Edits to a nanobody against an HMA domain-containing protein

The target is an HMA (heavy-metal-associated) domain-containing protein from Alphaproteobacteria, and the sequence used may be just one domain of it. The binder is a nanobody of 121 residues, numbered sequentially along its chain rather than by an antibody scheme.

Target sequence: MCSCQKPSNATSQTVPTPSQSGLHFRVDDMTCGHCADTIKKAIETSVPGTTVNADPASKLVSVTGPADFAALKAIVTAAGYTPSASPVAA

Starting nanobody: QVQLQESGGGLVQPGGSLRLSCAASGRTSGIINRSWFRQAPGKEREFVAVALVVVDRTFYADSVQGRFTVSRDDAKNTVYLQMNSLKPEDTAVYYCAILATVSHRHVEDYWGQGTQVTVSS

The predicted pose of the binder on its target:
């Protein structure tokens, strides 16, 4: 069960770009802002130069920057979440 | 808890080389990445290099690309930073860090105490 004691507060990066460049994938067990923050922290510390938008409402994670999906999948899995098997179309 | 111990810092002339080591002990499961940062006097801590544990990937800050190499020895729970062609602007305290999953869907970073690298004639 995810702790939701600090709701999402990513104000400067709120413009979604799901149809733009970058990678998009689902994380259906991302249930709250803490889950999203954990996924964002894991990706951004592992792949410097990435920008991550993780939305628990849509279950969509969008990553722009120098990342590949195999790495993203491994990172998110190691953080305790289940990413979709393949990227999704925006 | 994870404890990190850096070693290998020192004084070196411009153009010289040093190899930093960072040994991890304590609980060593759930590690996602291992990284190096540095902080020069009066500046914010900045990223230097990262080696992912979960996949075979490494990334470098632009300022060190081509001069520094990060590597891992998983059997010894140790990460290395080989620093070549050192410049005075590389002078800083170098920190190693680990990002690890510590409980159900929570991650924590762990930091070493730092090792001083001084590049000066």
């Amino acid at each position: 069960m995810c702790s939701c004691q600090k709701p999402s507060n990513a104000t400067s990066q709120t413009v979604p770009t799901p149809s733009q460049s970058g990678l998009h994938f689902r994380v259906d067990d991302m249930t709250c802002g803490h889950c999203a923050d954990t996924i964002k922290k894991a990706i951004e510390t592992s792949v410097p130069g990435t920008t991550v938008n993780a939305d628990p409402a849509s279950k969509l994670v969008s990553v722009t920057g120098p990342a590949d999906f195999a790495a993203l999948k491994a990172i998110v899995t190691a953080a305790g979440y289940t990413p979709s098997a393949s990227p999704v179309a925006a | 808890q994870v404890q990190l111990q850096e070693s290998g810092g020192g004084l070196v002339q411009p153009g010289g080389s040093l190899r930093l080591s960072c040994a991890a002990s304590g609980r060593t499961s759930g590690i996602i990445n291992r990284s190096w940062f540095r902080q020069a006097p009066g500046k914010e801590r900045e990223f230097v290099a990262v080696a992912l544990v979960v996949v075979d990937r490494t990334f470098y800050a632009d300022s060190v690309q081509g001069r520094f190499t990060v590597s891992r020895d998983d059997a010894k729970n140790t990460v290395y930073l080989q620093m070549n062609s050192l410049k005075p602007e590389d002078t800083a305290v170098y920190y190693c860090a680990i990002l690890a999953t510590v409980s159900h869907r929570h991650v924590e970073d762990y930091w070493g105490q730092g090792t001083q690298v001084t590049v000066s004639s």

The site spans two helical stretches of the target, roughly H34 to S46 and A71 to A79, with neighbouring loop residues including D29, V47, P48, D68, G80 and Y81. In the starting design, the binder's CDR1 meets target T45, S46, A78 and A79. Its CDR2 covers target S46 to P48 and reaches from D68 to I75, while CDR3 touches D29, T38, K41, A42 and A78 to Y81. All structures here are computed, and the effect of each edit is inferred from the predicted interface rather than measured.

1. The first variant combines N33L in CDR1 with L99Y and R105N in CDR3, and is predicted to bind far worse than the start. In the starting design, binder N33 hydrogen-bonds to target T45 and S46, L99 rests against target A42, and R105 forms a salt bridge with target D29 while lying along G80 and Y81. The variant cannot be placed reliably on the target, so its contacts are unknown. Lost polar bonds or the bulk of tyrosine could be responsible, but the edits cannot be separated. The starting design stays.

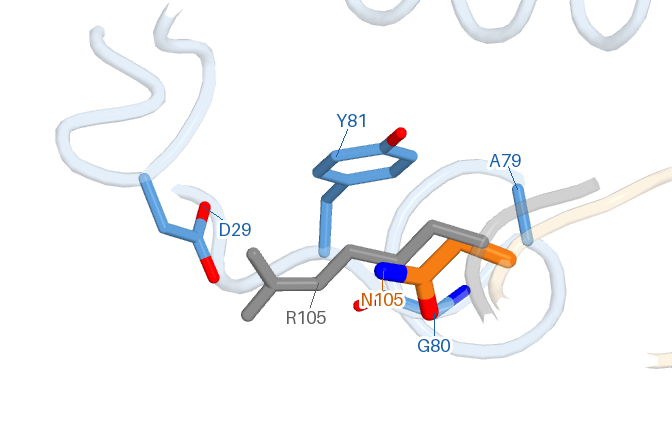
R105N beside target D29, A79, G80 and Y81, with the old side chain in gray, the new one in orange and target residues in blue. Here and below, any dashes link polar atoms that lie close in one sampled model; the description keeps to bonds found in a majority of the models.

2. T101R and V107I, both in CDR3, are together predicted to be beneficial. Binder T101 hydrogen-bonds to the backbone of target A78, whereas R101 lies against A79 and G80 instead. Binder V107 touches target T38 and A79, and the slightly longer I107 also reaches K41 and A42. Fuller coverage of the surface between the helices may outweigh the lost hydrogen bond, though neither edit can be credited alone. Both are carried forward.

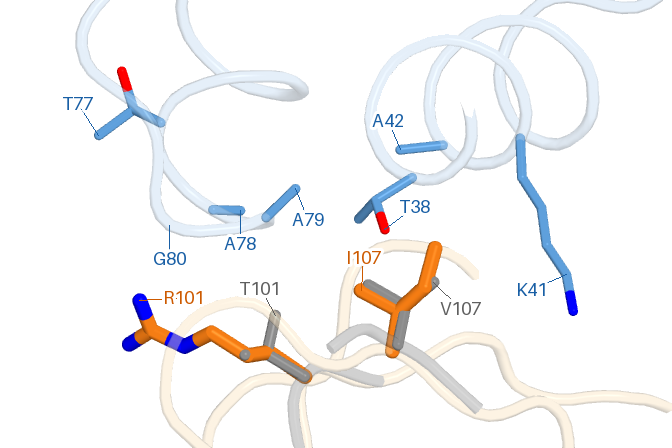
V107I and T101R with target T38, K41, A42 and T77 to G80.

3. R105H, in CDR3, is predicted to be neutral against the best design so far. The binder's arginine pairs with target D29 and leans on Y81. Histidine gives up the salt bridge but stays against Y81, touches G80 and hydrogen-bonds to its backbone, while its own backbone bonds to target H34. These new contacts may offset the lost charge pair, which appears replaceable. R105 is retained.

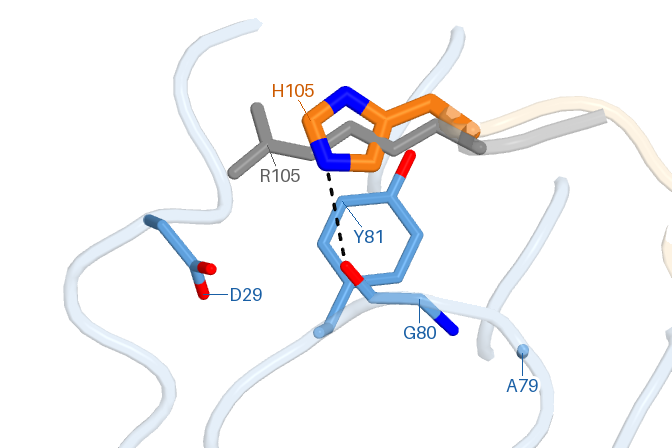
R105H with target D29, A79, G80 and Y81.

4. With L52T in CDR2, the modelled interaction gets stronger. Binder L52 sits against target S46 and I75. Threonine keeps both contacts and adds a hydrogen bond to the backbone of S46, while nearby binder V54 trades target A74 for A78. This single edit suggests that a small side chain with a hydroxyl suits the spot, since it can satisfy a backbone polar group that leucine can only cover. The variant becomes the best design so far.

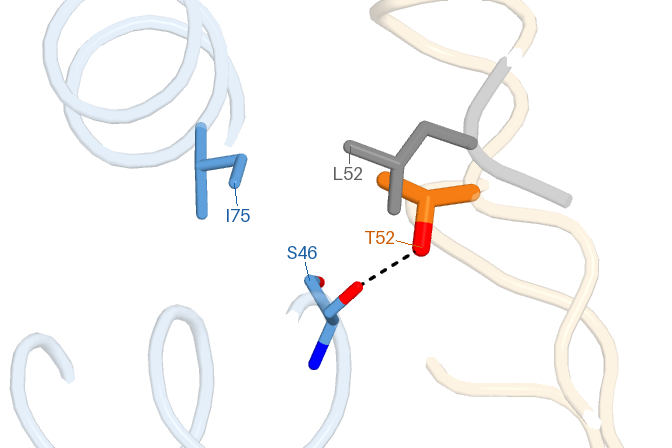
L52T with target S46 and I75.

5. V54L, V55T and F59L, all in CDR2, are predicted to be strongly deleterious as a set. Binder V54 touches target I75 and A78, but L54 meets A74 and A78, and binder T52 also loses I75. T55 stays on target A71 with a more polar side chain. Binder F59 spans target S46, V47 and P48, of which L59 holds only V47. Poorer hydrophobic cover of I75 and P48 is a plausible cause, and none of the edits is kept.

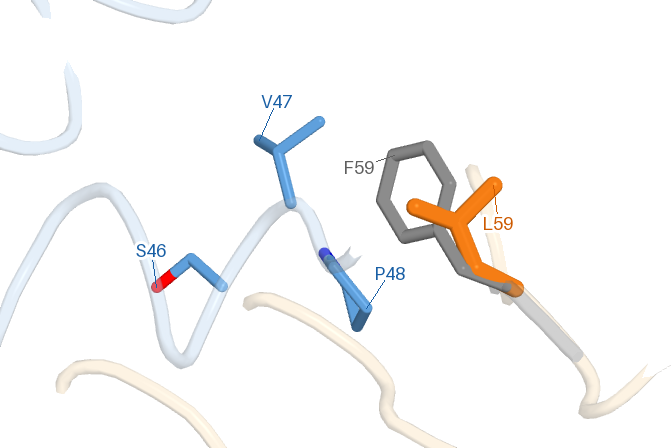
F59L with target S46, V47 and P48.

6. The CDR3 edits R105H, H106D and I107V leave the modelled interaction about the same. Binder H105 again loses the salt bridge to target D29 and hydrogen-bonds to the G80 backbone, this time with its own backbone bonded to Y81. Binder H106 only grazes target H34, whereas D106 hydrogen-bonds to it. V107 keeps target T38 and A79 but no longer reaches K41. Gains and losses may cancel, or each may be small. The best design so far is unchanged.

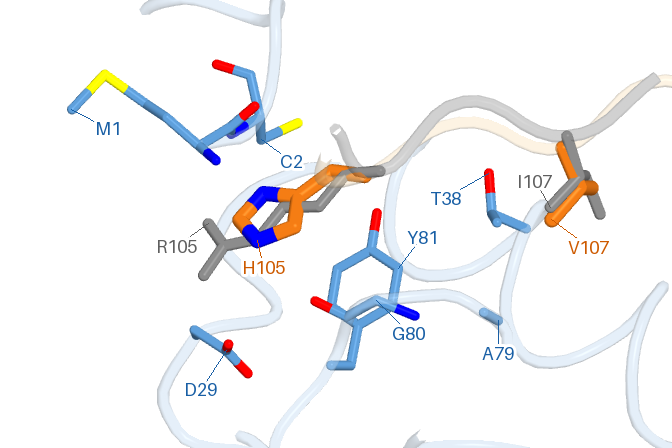
R105H and I107V with target residues including D29, T38, A79, G80 and Y81.

7. A variant with N33T in CDR1, V55I in CDR2 and D109T in CDR3 is predicted to bind better. Binder T33 fits against target T45 and S46 without the hydrogen bonds that asparagine makes. I55 keeps target A71 and extends to I75, which binder T52 now leaves. At binder position 109, a salt bridge to target K41 becomes a hydrogen bond. Binder L99 also shifts from target A42 to T45, I107 picks up A42, and I32 loses A79. Closer nonpolar fit may be worth more here than the polar interactions given up, but no edit is isolated. All three are carried forward.

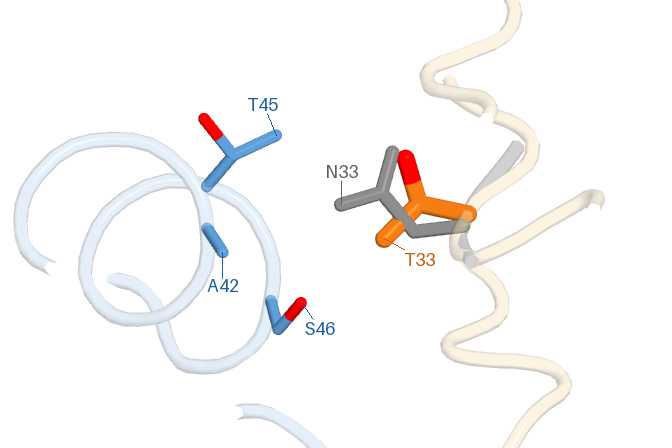
N33T with target A42, T45 and S46.

8. I107L in CDR3 is predicted to be neutral. Like isoleucine, the binder's leucine contacts target T38, A42 and A79, although it misses K41. Binder R101 and R105 gain hydrogen bonds to the backbones of target A78 and G80, respectively. The position seems to accept either branching pattern in an aliphatic side chain of this size. I107 stays.

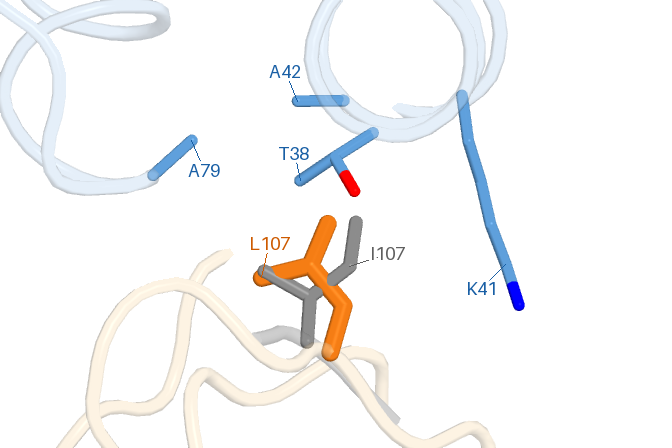
I107L with target T38, K41, A42 and A79.

9. When T52L in CDR2 is paired with L99P in CDR3, the modelled interaction gets much weaker. Binder L52 turns to target A71 and I75, abandoning S46 and the hydrogen bond threonine makes to its backbone. P99 still touches target T45, but binder T33 loses T45, V50 loses P48 and V54 loses I75. Undoing the beneficial edit of variant 4 probably contributes, and proline may also distort the base of CDR3. Both edits are dropped.

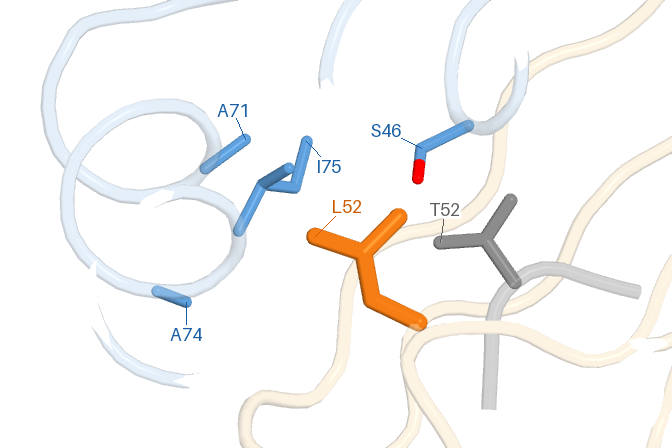
T52L with target S46, A71, A74 and I75.

10. F59Y in CDR2 makes no appreciable difference to predicted binding. Either ring on the binder lies against target V47 and P48, and the added hydroxyl finds no hydrogen-bond partner on the target. The shared aromatic face is probably what counts. F59 is retained.

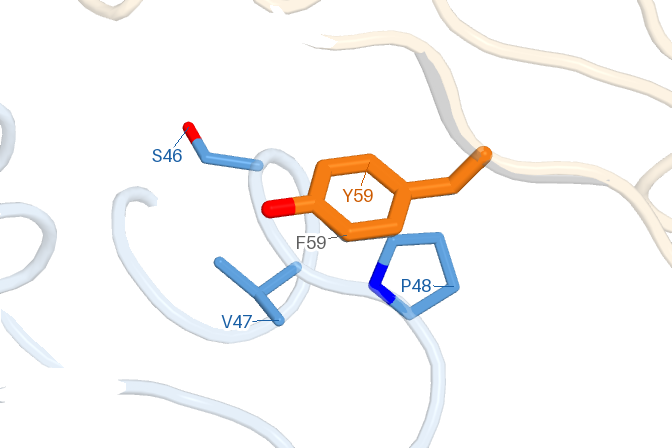
F59Y with target S46, V47 and P48, with the old binder laid onto the new pose.

11. V50L and T52K, both in CDR2, give a variant that is predicted to bind far worse. In the best design so far, binder V50 touches target P48 and T52 bonds to the S46 backbone. No dependable binding arrangement emerges for the variant, so there are no new contacts to read. Both edits lengthen side chains close to this turn of the target, and lysine adds a charge, so crowding is a reasonable guess. Neither is kept.

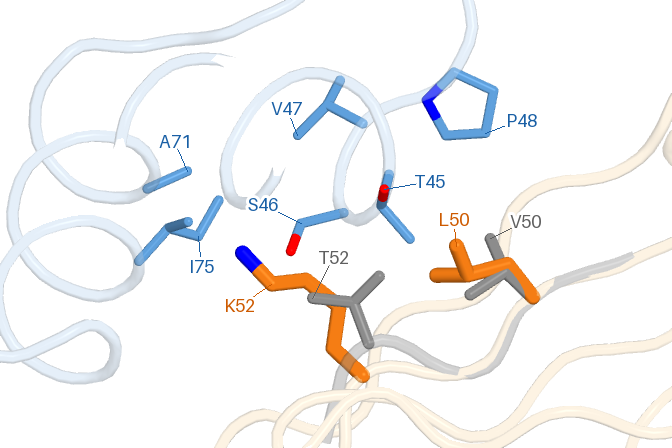
V50L and T52K with target T45 to P48, A71 and I75, with the variant laid onto the earlier design's pose.

12. I32V in CDR1, together with R101I and I107N in CDR3, is predicted to be strongly deleterious. Binder I32 rests on target A78, whereas V32 merely brushes S46. Binder position 101 moves from target G80 to A79. I107 lies across target T38, K41, A42 and A79, but N107 makes only faint contact with T38 and K41. A polar amide is probably a poor match for that alanine-rich patch, although the other edits may share the blame. The variant is set aside.

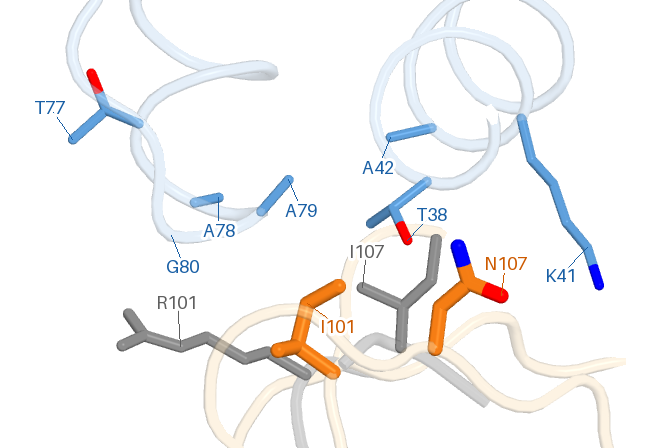
I107N and R101I with target T38, K41, A42 and T77 to G80.

13. V50Y alone, in CDR2, makes the modelled interaction much weaker. The binder's valine touches only target P48, while tyrosine spreads over T45, S46 and P48. Binder T33 and R105 gain hydrogen bonds, but T33 loses target T45, I55 loses I75 and R101 loses G80. The large ring seems to unsettle the fit elsewhere, so a side chain that touches more of the target need not make a better design. V50 stays.

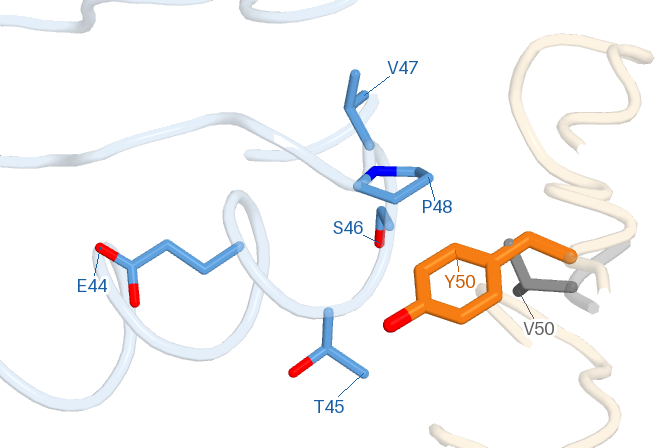
V50Y with target E44 to P48.

14. The variant carrying T33E in CDR1, T52P in CDR2 and L99T in CDR3 is predicted to bind far worse. Binder E33 still lies against target T45 and S46, but brings a charge that forms no salt bridge. P52 touches target S46 yet lacks the hydroxyl to bond to its backbone, and the shorter T99 scarcely reaches T45. Binder V54 also moves from target A78 to A74, and I55 loses I75. Any of these changes could matter, and all three edits are discarded.

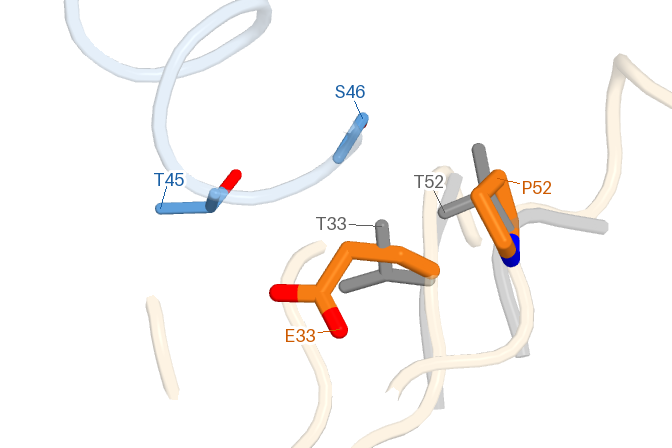
T33E and T52P with target T45 and S46.

15. I55Y and R57G, both in CDR2, are jointly predicted to be strongly deleterious. Binder Y55 keeps the contacts of isoleucine with target A71 and I75 and adds V47. Binder R57 forms a salt bridge with target D68, whereas glycine has no lasting contact with the target. Losing the charge pair and loosening the loop may explain the drop, though the bulk of tyrosine cannot be ruled out. I55 and R57 remain.

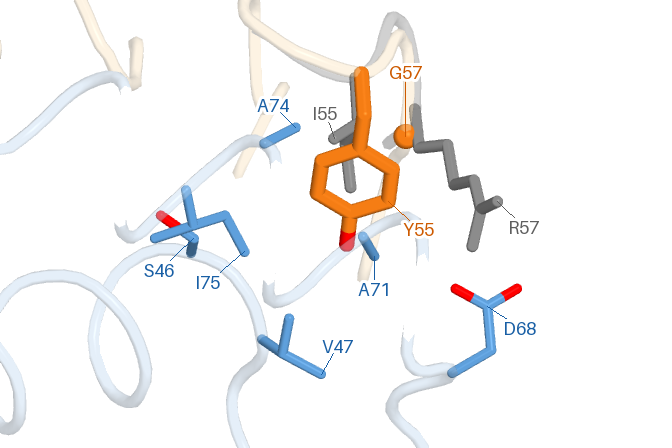
I55Y and R57G with target S46, V47, D68, A71, A74 and I75.

16. With V54F in CDR2, the modelled interaction gets much weaker. Binder V54 nestles against target I75 and A78. Phenylalanine keeps only A78, and the adjacent binder I55 loses I75 too. The ring is probably too large to let the loop settle on this helix, which agrees with the loss of I75 contact in the variant containing V54L. V54 is retained.

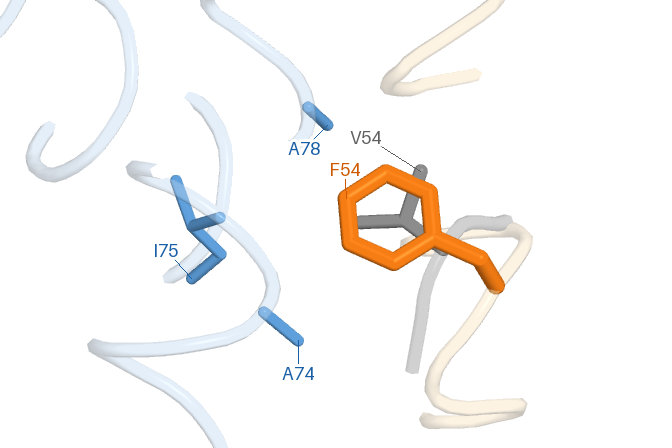
V54F with target A74, I75 and A78.

The overall best design is variant 7, which carries N33T, L52T, V55I, T101R, V107I and D109T. It is predicted to bind far better than the start, and its interface is modelled with confidence.

Final nanobody: QVQLQESGGGLVQPGGSLRLSCAASGRTSGIITRSWFRQAPGKEREFVAVATVVIDRTFYADSVQGRFTVSRDDAKNTVYLQMNSLKPEDTAVYYCAILARVSHRHIETYWGQGTQVTVSS

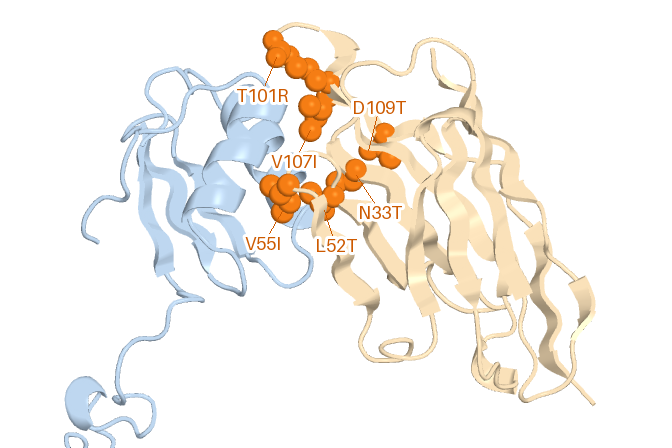
The whole final complex, with the target in pale blue, the binder in pale orange and the side chains that differ from the start as orange spheres.

The predictions favor a binder that fits compact side chains closely against this target's helices and the turn from S46 to P48. In CDR2, the clearest preferences are threonine at 52, bonded to the target's S46 backbone, and valine rather than a ring at 50 and 54, against target P48 and I75/A78, respectively. Isoleucine at binder position 55 suits target A71 and I75, and either phenylalanine or tyrosine at 59 covers V47 and P48. In CDR3, isoleucine or leucine at 107 suits the patch formed by target T38, A42 and A79.

Other choices rest only on combined edits: binder I32 on target A78, T33 and L99 on T45, R101 on G80, T109 bonded to K41, and R57 paired with D68. Salt bridges are not all essential in these predictions, since histidine can replace binder R105 and the design improves in a variant that removes D109.

The predictions most directly disfavor aromatic bulk at binder positions 50 and 54. With less certainty, they also argue against proline or lysine at 52, a charge at 33, proline or threonine at 99, glycine at 57, a polar amide at 107, and changes that pull CDR2 away from target I75.